The target is a DUF3786 domain-containing protein from Lachnospiraceae, possibly just one domain of it, and the binder is a nanobody. Every structure and every effect on binding described here comes from computation, not measurement.

Target: MEKQGQSVGRKKFFQNIGDYFNGKTEELSFACEALHGKRLEKGDVAYKLNLFSFLSIILRFWEADEDFPPTMQILVDKNVVDYMHYETLMFAITHMFDRIKKICADVIN

Starting nanobody: QVQLVESGGGLVQPGRSLRLSCAASGYSGTFKYMAWYRQAPGKQRELVASILINGNTVYADSVKGRFTISRDNGKNTVYLQMNSLKPEDTAVYYCNVPAGSYWGQGTQVTVSS

The two are predicted to dock like this:
């Protein structure tokens, strides 16, 4: 099934997340796979992840280059607000990144 | 420049075992992350198992308890021990290093009576 999504969240939050994962694409890929993500095209790291059985998101990450800072993007189905409060969604996304960071920290060792 | 060469595939009866190997060459360092993927005809390529330089592993639910991934860090080589093989395991198995998106040519595993 193809889903057209929209970007969510605050710009500063995702800038901080992007800074954290810059230089850590192998670790991020491993963590997404540990969360049973499905690998996608487009991005230095790209996965479809299930936040809930009824809600998938798309994670796309690009490392910094000479012209651009690192970029973390989360896309969700545009109709998510029909059945989920925005702050509940952001809590779930934040929790997902906390899990990803824990997995990545174990890899760095 | 980086080359991945898979070996160890073949035709086996259900319940038997195979051991796959993948050697990486053309890279002076040690890869942090190496993985096995597989693709059956008409299906999307799927993760089978992955392993980090520190030994941590991830397995697909369908292979847990039957397959074991391991690596030799000194040789940039990853292995997949496949026990209790089932017809559903029939696929081309690929070695993957996500950094730089390197893939091998694949090795065929066929599980059939």

Residues are numbered sequentially along each chain, not by an antibody scheme. The nanobody sits on a helical stretch of the target that presents the acidic E26, E27 and E33 around the aromatic F30. In CDR1, K32 forms a salt bridge with target E27, while Y33 lies along target E26, F30 and E33. In CDR2, L52 and V58 flank target F30, reaching the target's V107 and A34 respectively. Framework residues Y37 and L47 meet target E33, and CDR3 touches target E26 and hydrogen bonds to R39 in a target loop.

Each mutant is built on and compared with the baseline, the best design so far, which is initially the starting nanobody. Substitutions always refer to the nanobody.

Problem: V58 in CDR2 rests against target F30 and A34. True or false: V58Q changes predicted binding very little.

Solution: False; predicted binding deteriorates, and the baseline stays. The mutant has no reliable pose, so its contacts cannot be read. A longer, polar side chain probably suits this nonpolar patch less well than compact valine does.

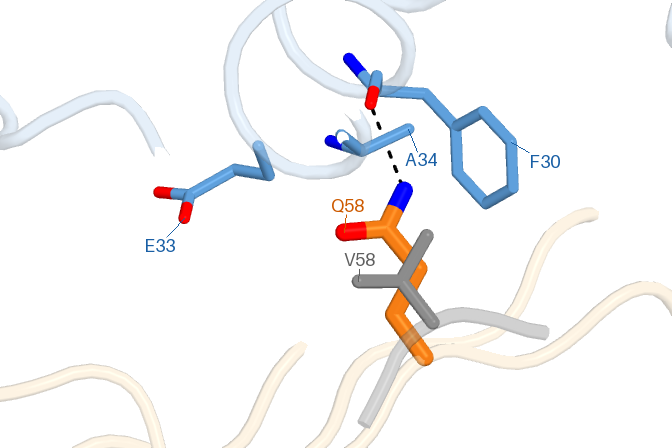
V58Q is shown with target F30, E33 and A34, with the old side chain in gray, the new one in orange and target residues in blue, as in all the close-ups. In every panel, a dashed line is a polar contact in that particular model; the text counts only contacts that most of the models share.

Problem: In CDR2, N56 grazes target F30 and D106, and V58 contacts target F30 and A34. Is predicted binding lower or higher after N56V and V58W together?

Solution: Lower, and both are discarded. The model cannot place this mutant with confidence. Tryptophan may be too bulky for the space valine fills, but the effects of the two substitutions cannot be separated.

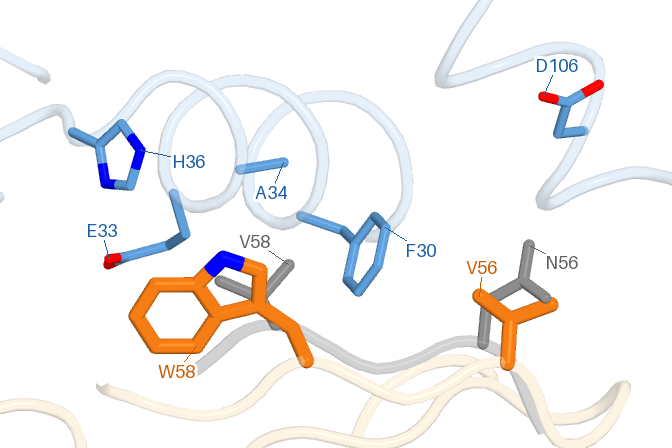
V58W and N56V are shown with target F30, E33, A34, H36 and D106.

Problem: Y33 in CDR1 lies against target E26, F30 and E33, hydrogen bonding to E33 and, through its backbone, to E26. Would Y33E be a gain or a loss for modelled binding?

Solution: A loss, so the baseline is unchanged. No dependable pose emerges. The likely trouble is a negative charge placed between target glutamates, along with the removal of a ring that covered target F30.

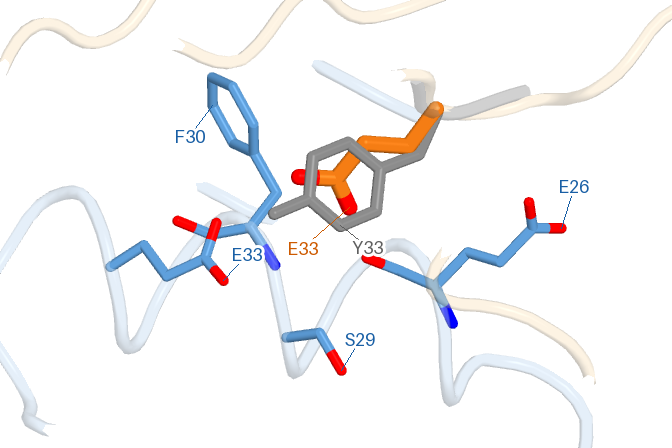
Y33E, laid onto the earlier design's pose, is shown with target E26, S29, F30 and E33.

Problem: Y33L replaces the same tyrosine, which spans target E26, F30 and E33. Claim: this mutant and the baseline are predicted to bind about equally. True or false?

Solution: False; the mutant is predicted to bind better and becomes the baseline. Leucine keeps the backbone hydrogen bond to target E26 and the packing against E26 and F30, but gives up the contacts with target E33. Nanobody Y37 also loses its hydrogen bond to that glutamate, while V58 now touches it. Lost hydrogen bonds do not explain an improvement, though leucine may simply fit beside target F30 more easily than a rigid ring.

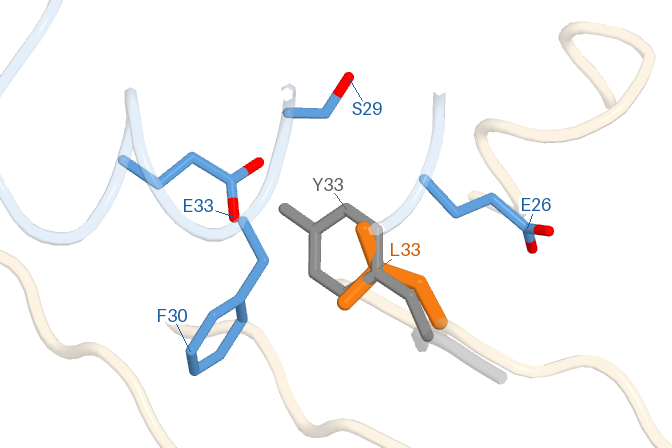
Y33L is shown with target E26, S29, F30 and E33.

Problem: L52 in CDR2 nestles against target F30 and V107. Is any binding benefit predicted from L52V?

Solution: None. It is a large predicted liability and is dropped. The mutant's placement is too uncertain to show contacts. Valine is nonpolar but a carbon smaller than leucine, so it may fall short of bridging the two target side chains.

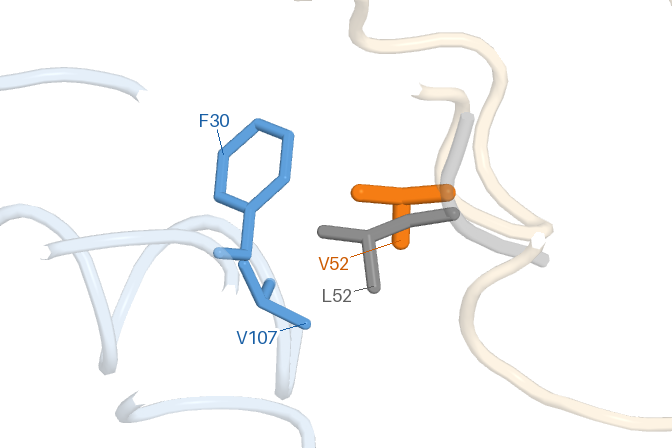
L52V is shown with target F30 and V107.

Problem: S50 in CDR2 hydrogen bonds to target E33. Does the S50Q mutant outperform the baseline in predicted binding?

Solution: No, it underperforms by a wide margin, and serine stays. The model finds no trustworthy pose. Glutamine can also form hydrogen bonds, so the likelier problem is its length, which may crowd the space beside target F30 and E33.

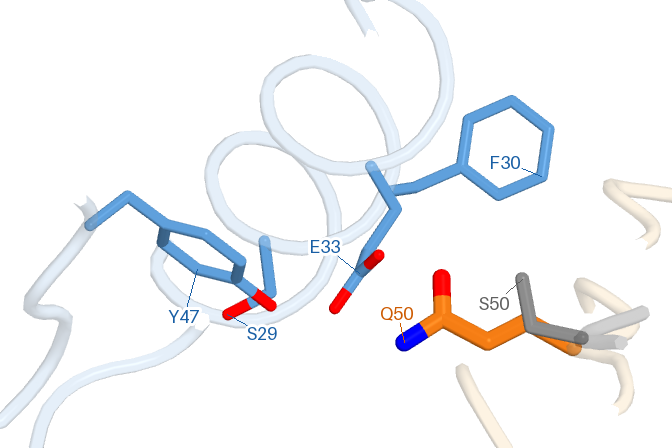
S50Q is shown with target S29, F30, E33 and Y47.

Problem: K32 in CDR1 leans on target E26 and forms a salt bridge with target E27. True or false: K32R changes predicted binding very little.

Solution: False; predicted binding deteriorates, and lysine is retained. Arginine preserves both interactions, and nanobody N56 even picks up contact with target V107. The contacts do not account for the decline, but it shows that keeping the charge is no guarantee of keeping the predicted affinity.

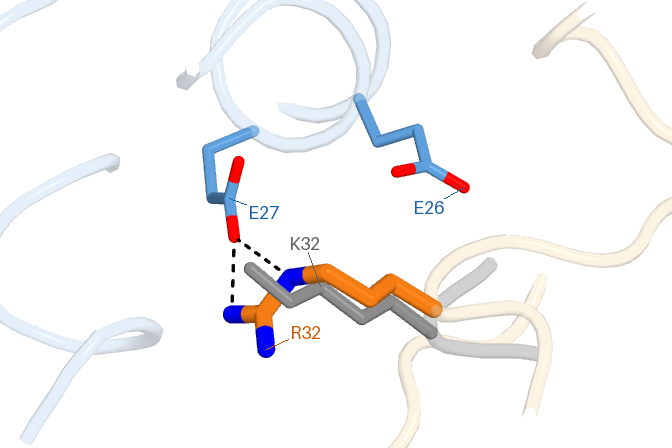
K32R is shown with target E26 and E27.

Problem: P98 in CDR3 makes no consistent contact with the target. Is predicted binding lower or higher after P98G?

Solution: Higher, and P98G joins the baseline. Glycine itself only brushes target E26. Nearby, the backbone of nanobody A99 gains a hydrogen bond to target R39, while nanobody N96 loses its own. Replacing rigid proline with flexible glycine plausibly lets the loop settle against the target in a more favorable shape.

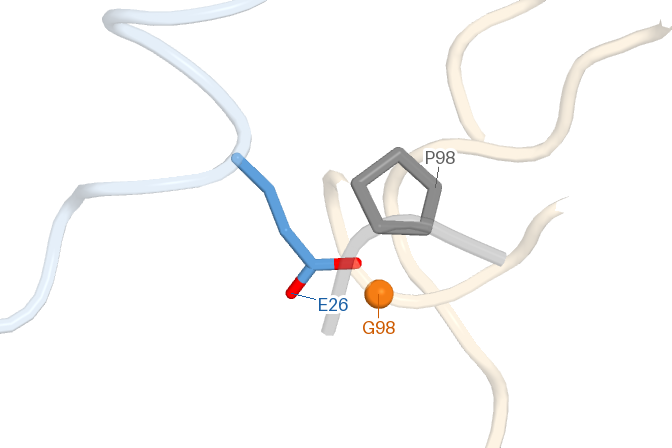
P98G is shown with target E26.

Problem: L52 still sits against target F30 and V107. Would L52I be a gain or a loss for modelled binding?

Solution: A gain, and it is carried forward. Isoleucine holds both contacts and also reaches target E27, while nanobody N54 and N56 come to rest against target V107. Isoleucine matches leucine in size but branches closer to the backbone. Valine shares that branching and fared poorly, so the site appears to favor this shape only with the full bulk.

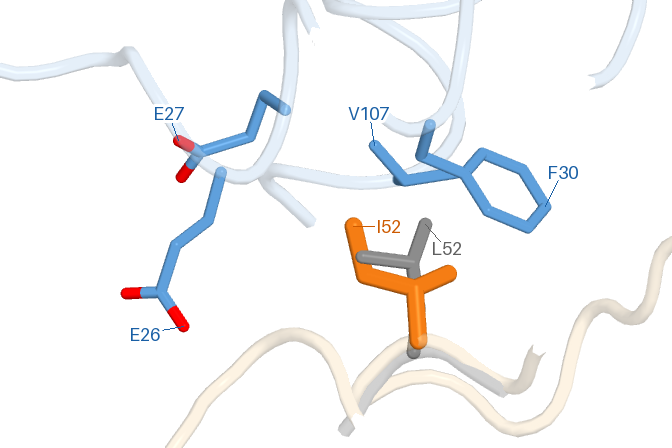
L52I is shown with target E26, E27, F30 and V107.

Problem: K32 now touches target E26 and E27, with a backbone hydrogen bond to the former and a salt bridge to the latter. Claim: the K32E mutant and the baseline are predicted to bind about equally. True or false?

Solution: False; the mutant is predicted to bind far worse and is rejected. The backbone bond and packing with target E26 survive, but the salt bridge gives way to a negative charge close to both target glutamates. Nanobody I52 also loses touch with target E27, as does N56 with target V107. Charge repulsion is the most likely cause.

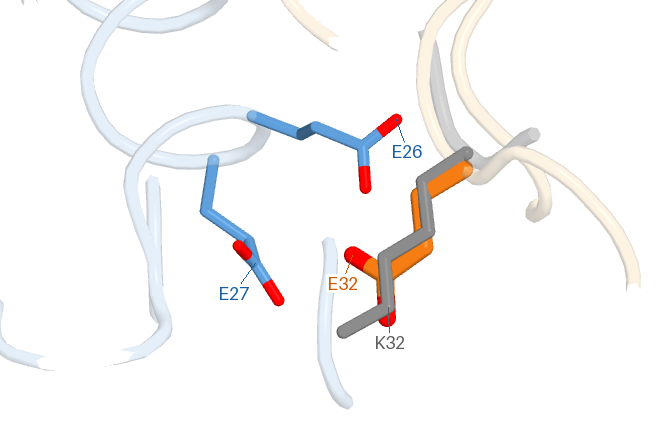
K32E is shown with target E26 and E27.

Problem: N56 in CDR2 now lies against target F30 and V107. Is any binding benefit predicted from N56A?

Solution: No benefit and no harm are predicted, so the baseline keeps asparagine. Alanine still touches target F30 but no longer reaches V107. That contact, and the amide group itself, seem to contribute little.

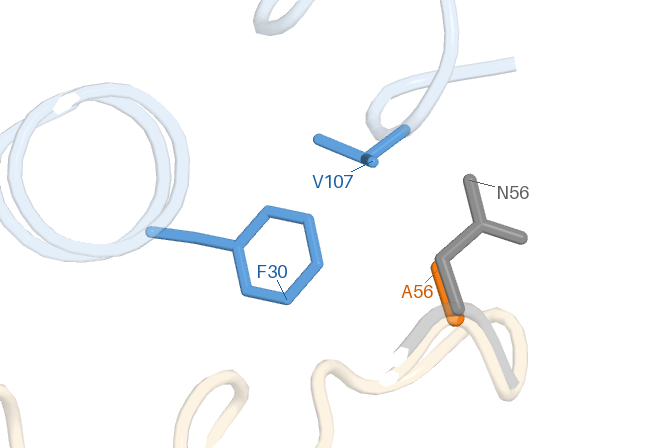
N56A is shown with target F30 and V107.

Problem: L33 in CDR1 contacts target E26, S29 and F30, and its backbone hydrogen bonds to E26. Does the L33F mutant outperform the baseline in predicted binding?

Solution: No, it underperforms, and leucine stays. Phenylalanine keeps those contacts and adds target E33. Nanobody Y37 gains hydrogen bonds to target E33 and R39, and N96 regains its bond to R39. In CDR2, however, I52 loses target E27 and N56 loses target V107. A ring here may shift the nanobody at the expense of CDR2, which would agree with leucine also outdoing tyrosine.

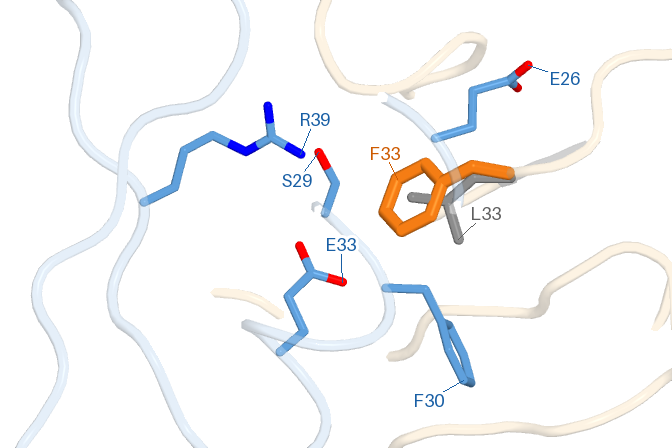
L33F is shown with target E26, S29, F30, E33 and R39.

Problem: L33 lies along target E26, S29 and F30, while G98 in CDR3 just skims target E26. True or false: L33G and G98R together change predicted binding very little.

Solution: False; predicted binding deteriorates sharply, and neither is kept. The mutant cannot be placed reliably. Glycine at 33 removes a side chain from the middle of the interface, and arginine at 98 may crowd or constrain CDR3. Either or both could be responsible.

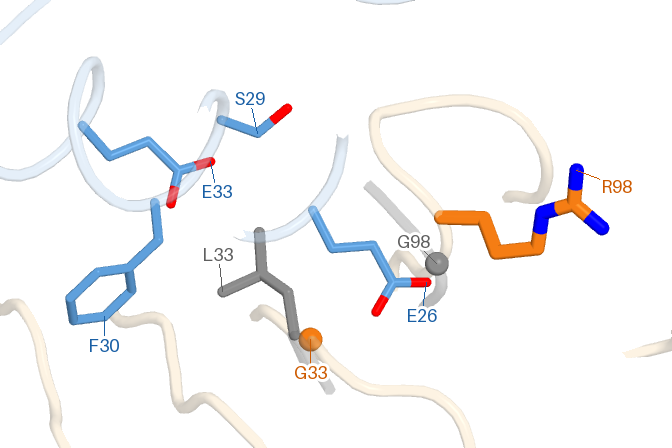
L33G and G98R are shown with target E26, S29, F30 and E33.

Problem: L33 has the same neighbors, and N54 in CDR2 touches target V107 and hydrogen bonds to the backbone of target D106. Is predicted binding lower or higher after L33R and N54S together?

Solution: Higher, and both enter the baseline. Arginine retains leucine's contacts and adds a salt bridge with target E33. Serine stays against target V107 but gives up the bond to D106. Elsewhere, nanobody Y37 again hydrogen bonds to target E33, S50 meets target F30, and A99 moves from target E26 to T25. Arginine's flexible stem and positive tip make chemical sense between an aromatic ring and a glutamate, but neither substitution is tested alone, so the credit belongs to the pair.

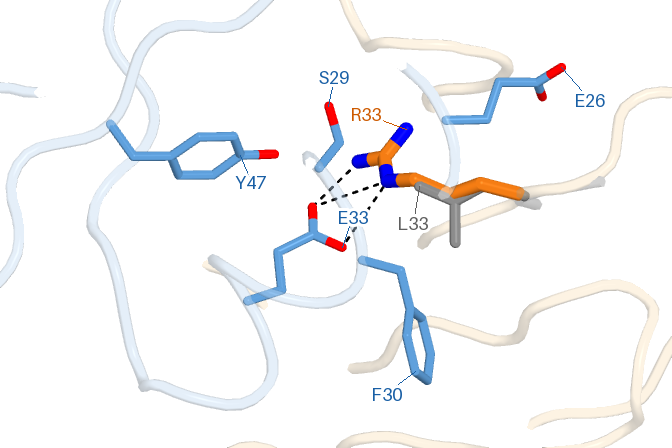
L33R is shown with target E26, S29, F30, E33 and Y47.

Problem: Y59 in CDR2 makes only glancing contact with target H36. Would Y59E be a gain or a loss for modelled binding?

Solution: Neither one, and the baseline stands. The new glutamate has no lasting contact with the target, and nanobody I52 slips away from target E27. Unlike positions 32 and 33, this one probably lies far enough from the acidic patch to tolerate a negative charge.

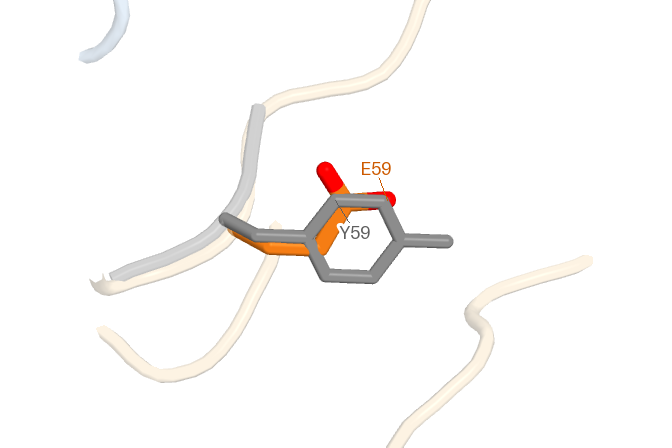
Y59E is shown with no target residue close enough to be drawn.

Problem: S50 now touches target F30 as well as hydrogen bonding to target E33. Claim: the S50A mutant and the baseline are predicted to bind about equally. True or false?

Solution: True, about equally, and serine remains. Alanine keeps the contact with target F30 and loses the hydrogen bond at no evident cost, perhaps because nanobody R33 and Y37 also engage that glutamate. Taken with S50Q, this suggests that small size matters more here than hydrogen bonding.

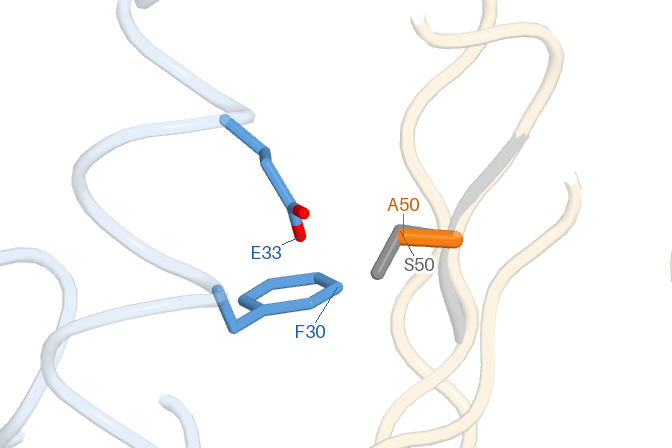
S50A is shown with target F30 and E33.

Problem: I51 in CDR2 has only marginal contact with target F30. Is any binding benefit predicted from I51R?

Solution: The prediction shows no benefit and no harm, so isoleucine stays. Arginine has the same faint contact and forms no salt bridge. The side chain probably points away from the interface, where a positive charge finds no partner on the target.

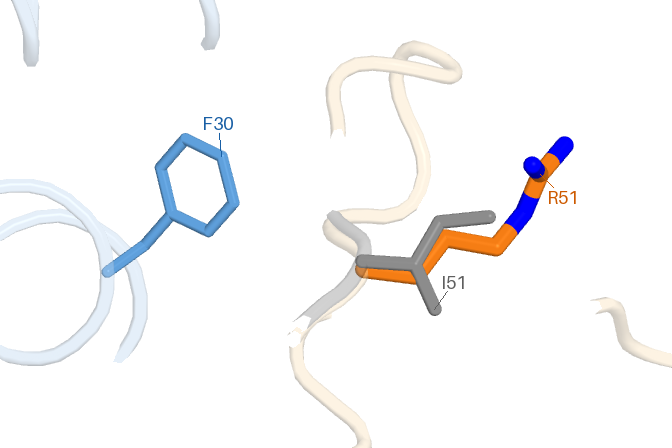
I51R is shown with target F30.

The best design overall is the baseline established by L33R and N54S. It differs from the start by Y33R, L52I, N54S and P98G, is predicted to bind far better, and has a confidently modelled interface.

Final nanobody: QVQLVESGGGLVQPGRSLRLSCAASGYSGTFKRMAWYRQAPGKQRELVASIIISGNTVYADSVKGRFTISRDNGKNTVYLQMNSLKPEDTAVYYCNVGAGSYWGQGTQVTVSS

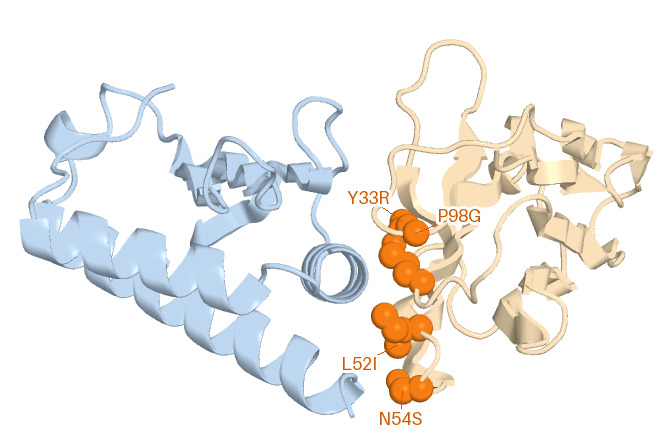
The whole final complex is shown with the target in pale blue, the nanobody in pale orange and the side chains that differ from the start as orange spheres.

The predictions favor a binder that surrounds target F30 with well-fitted side chains and answers the neighboring glutamates with positive charge. In CDR1, lysine is preferred at 32, facing target E26 and E27. Position 33 does well with a nonaromatic side chain long enough to pack against target F30: leucine or, in the best design, arginine reaching target E33, accompanied by serine at 54.

In CDR2, the predictions favor a small residue at 50, isoleucine at 52 between target F30 and V107, and compact, nonpolar valine at 58 beside target A34. Glycine at 98 appears to help the CDR3 backbone meet target R39, and framework Y37 and L47 complete the contact with target E33. Positions 51, 56 and 59 each tolerate the single substitution tried there.

The changes to avoid, by these predictions, are negative charge at 32 or 33, arginine at 32, an aromatic ring at 33, a long side chain at 50, a shortened one at 52 and a larger, polar one at 58.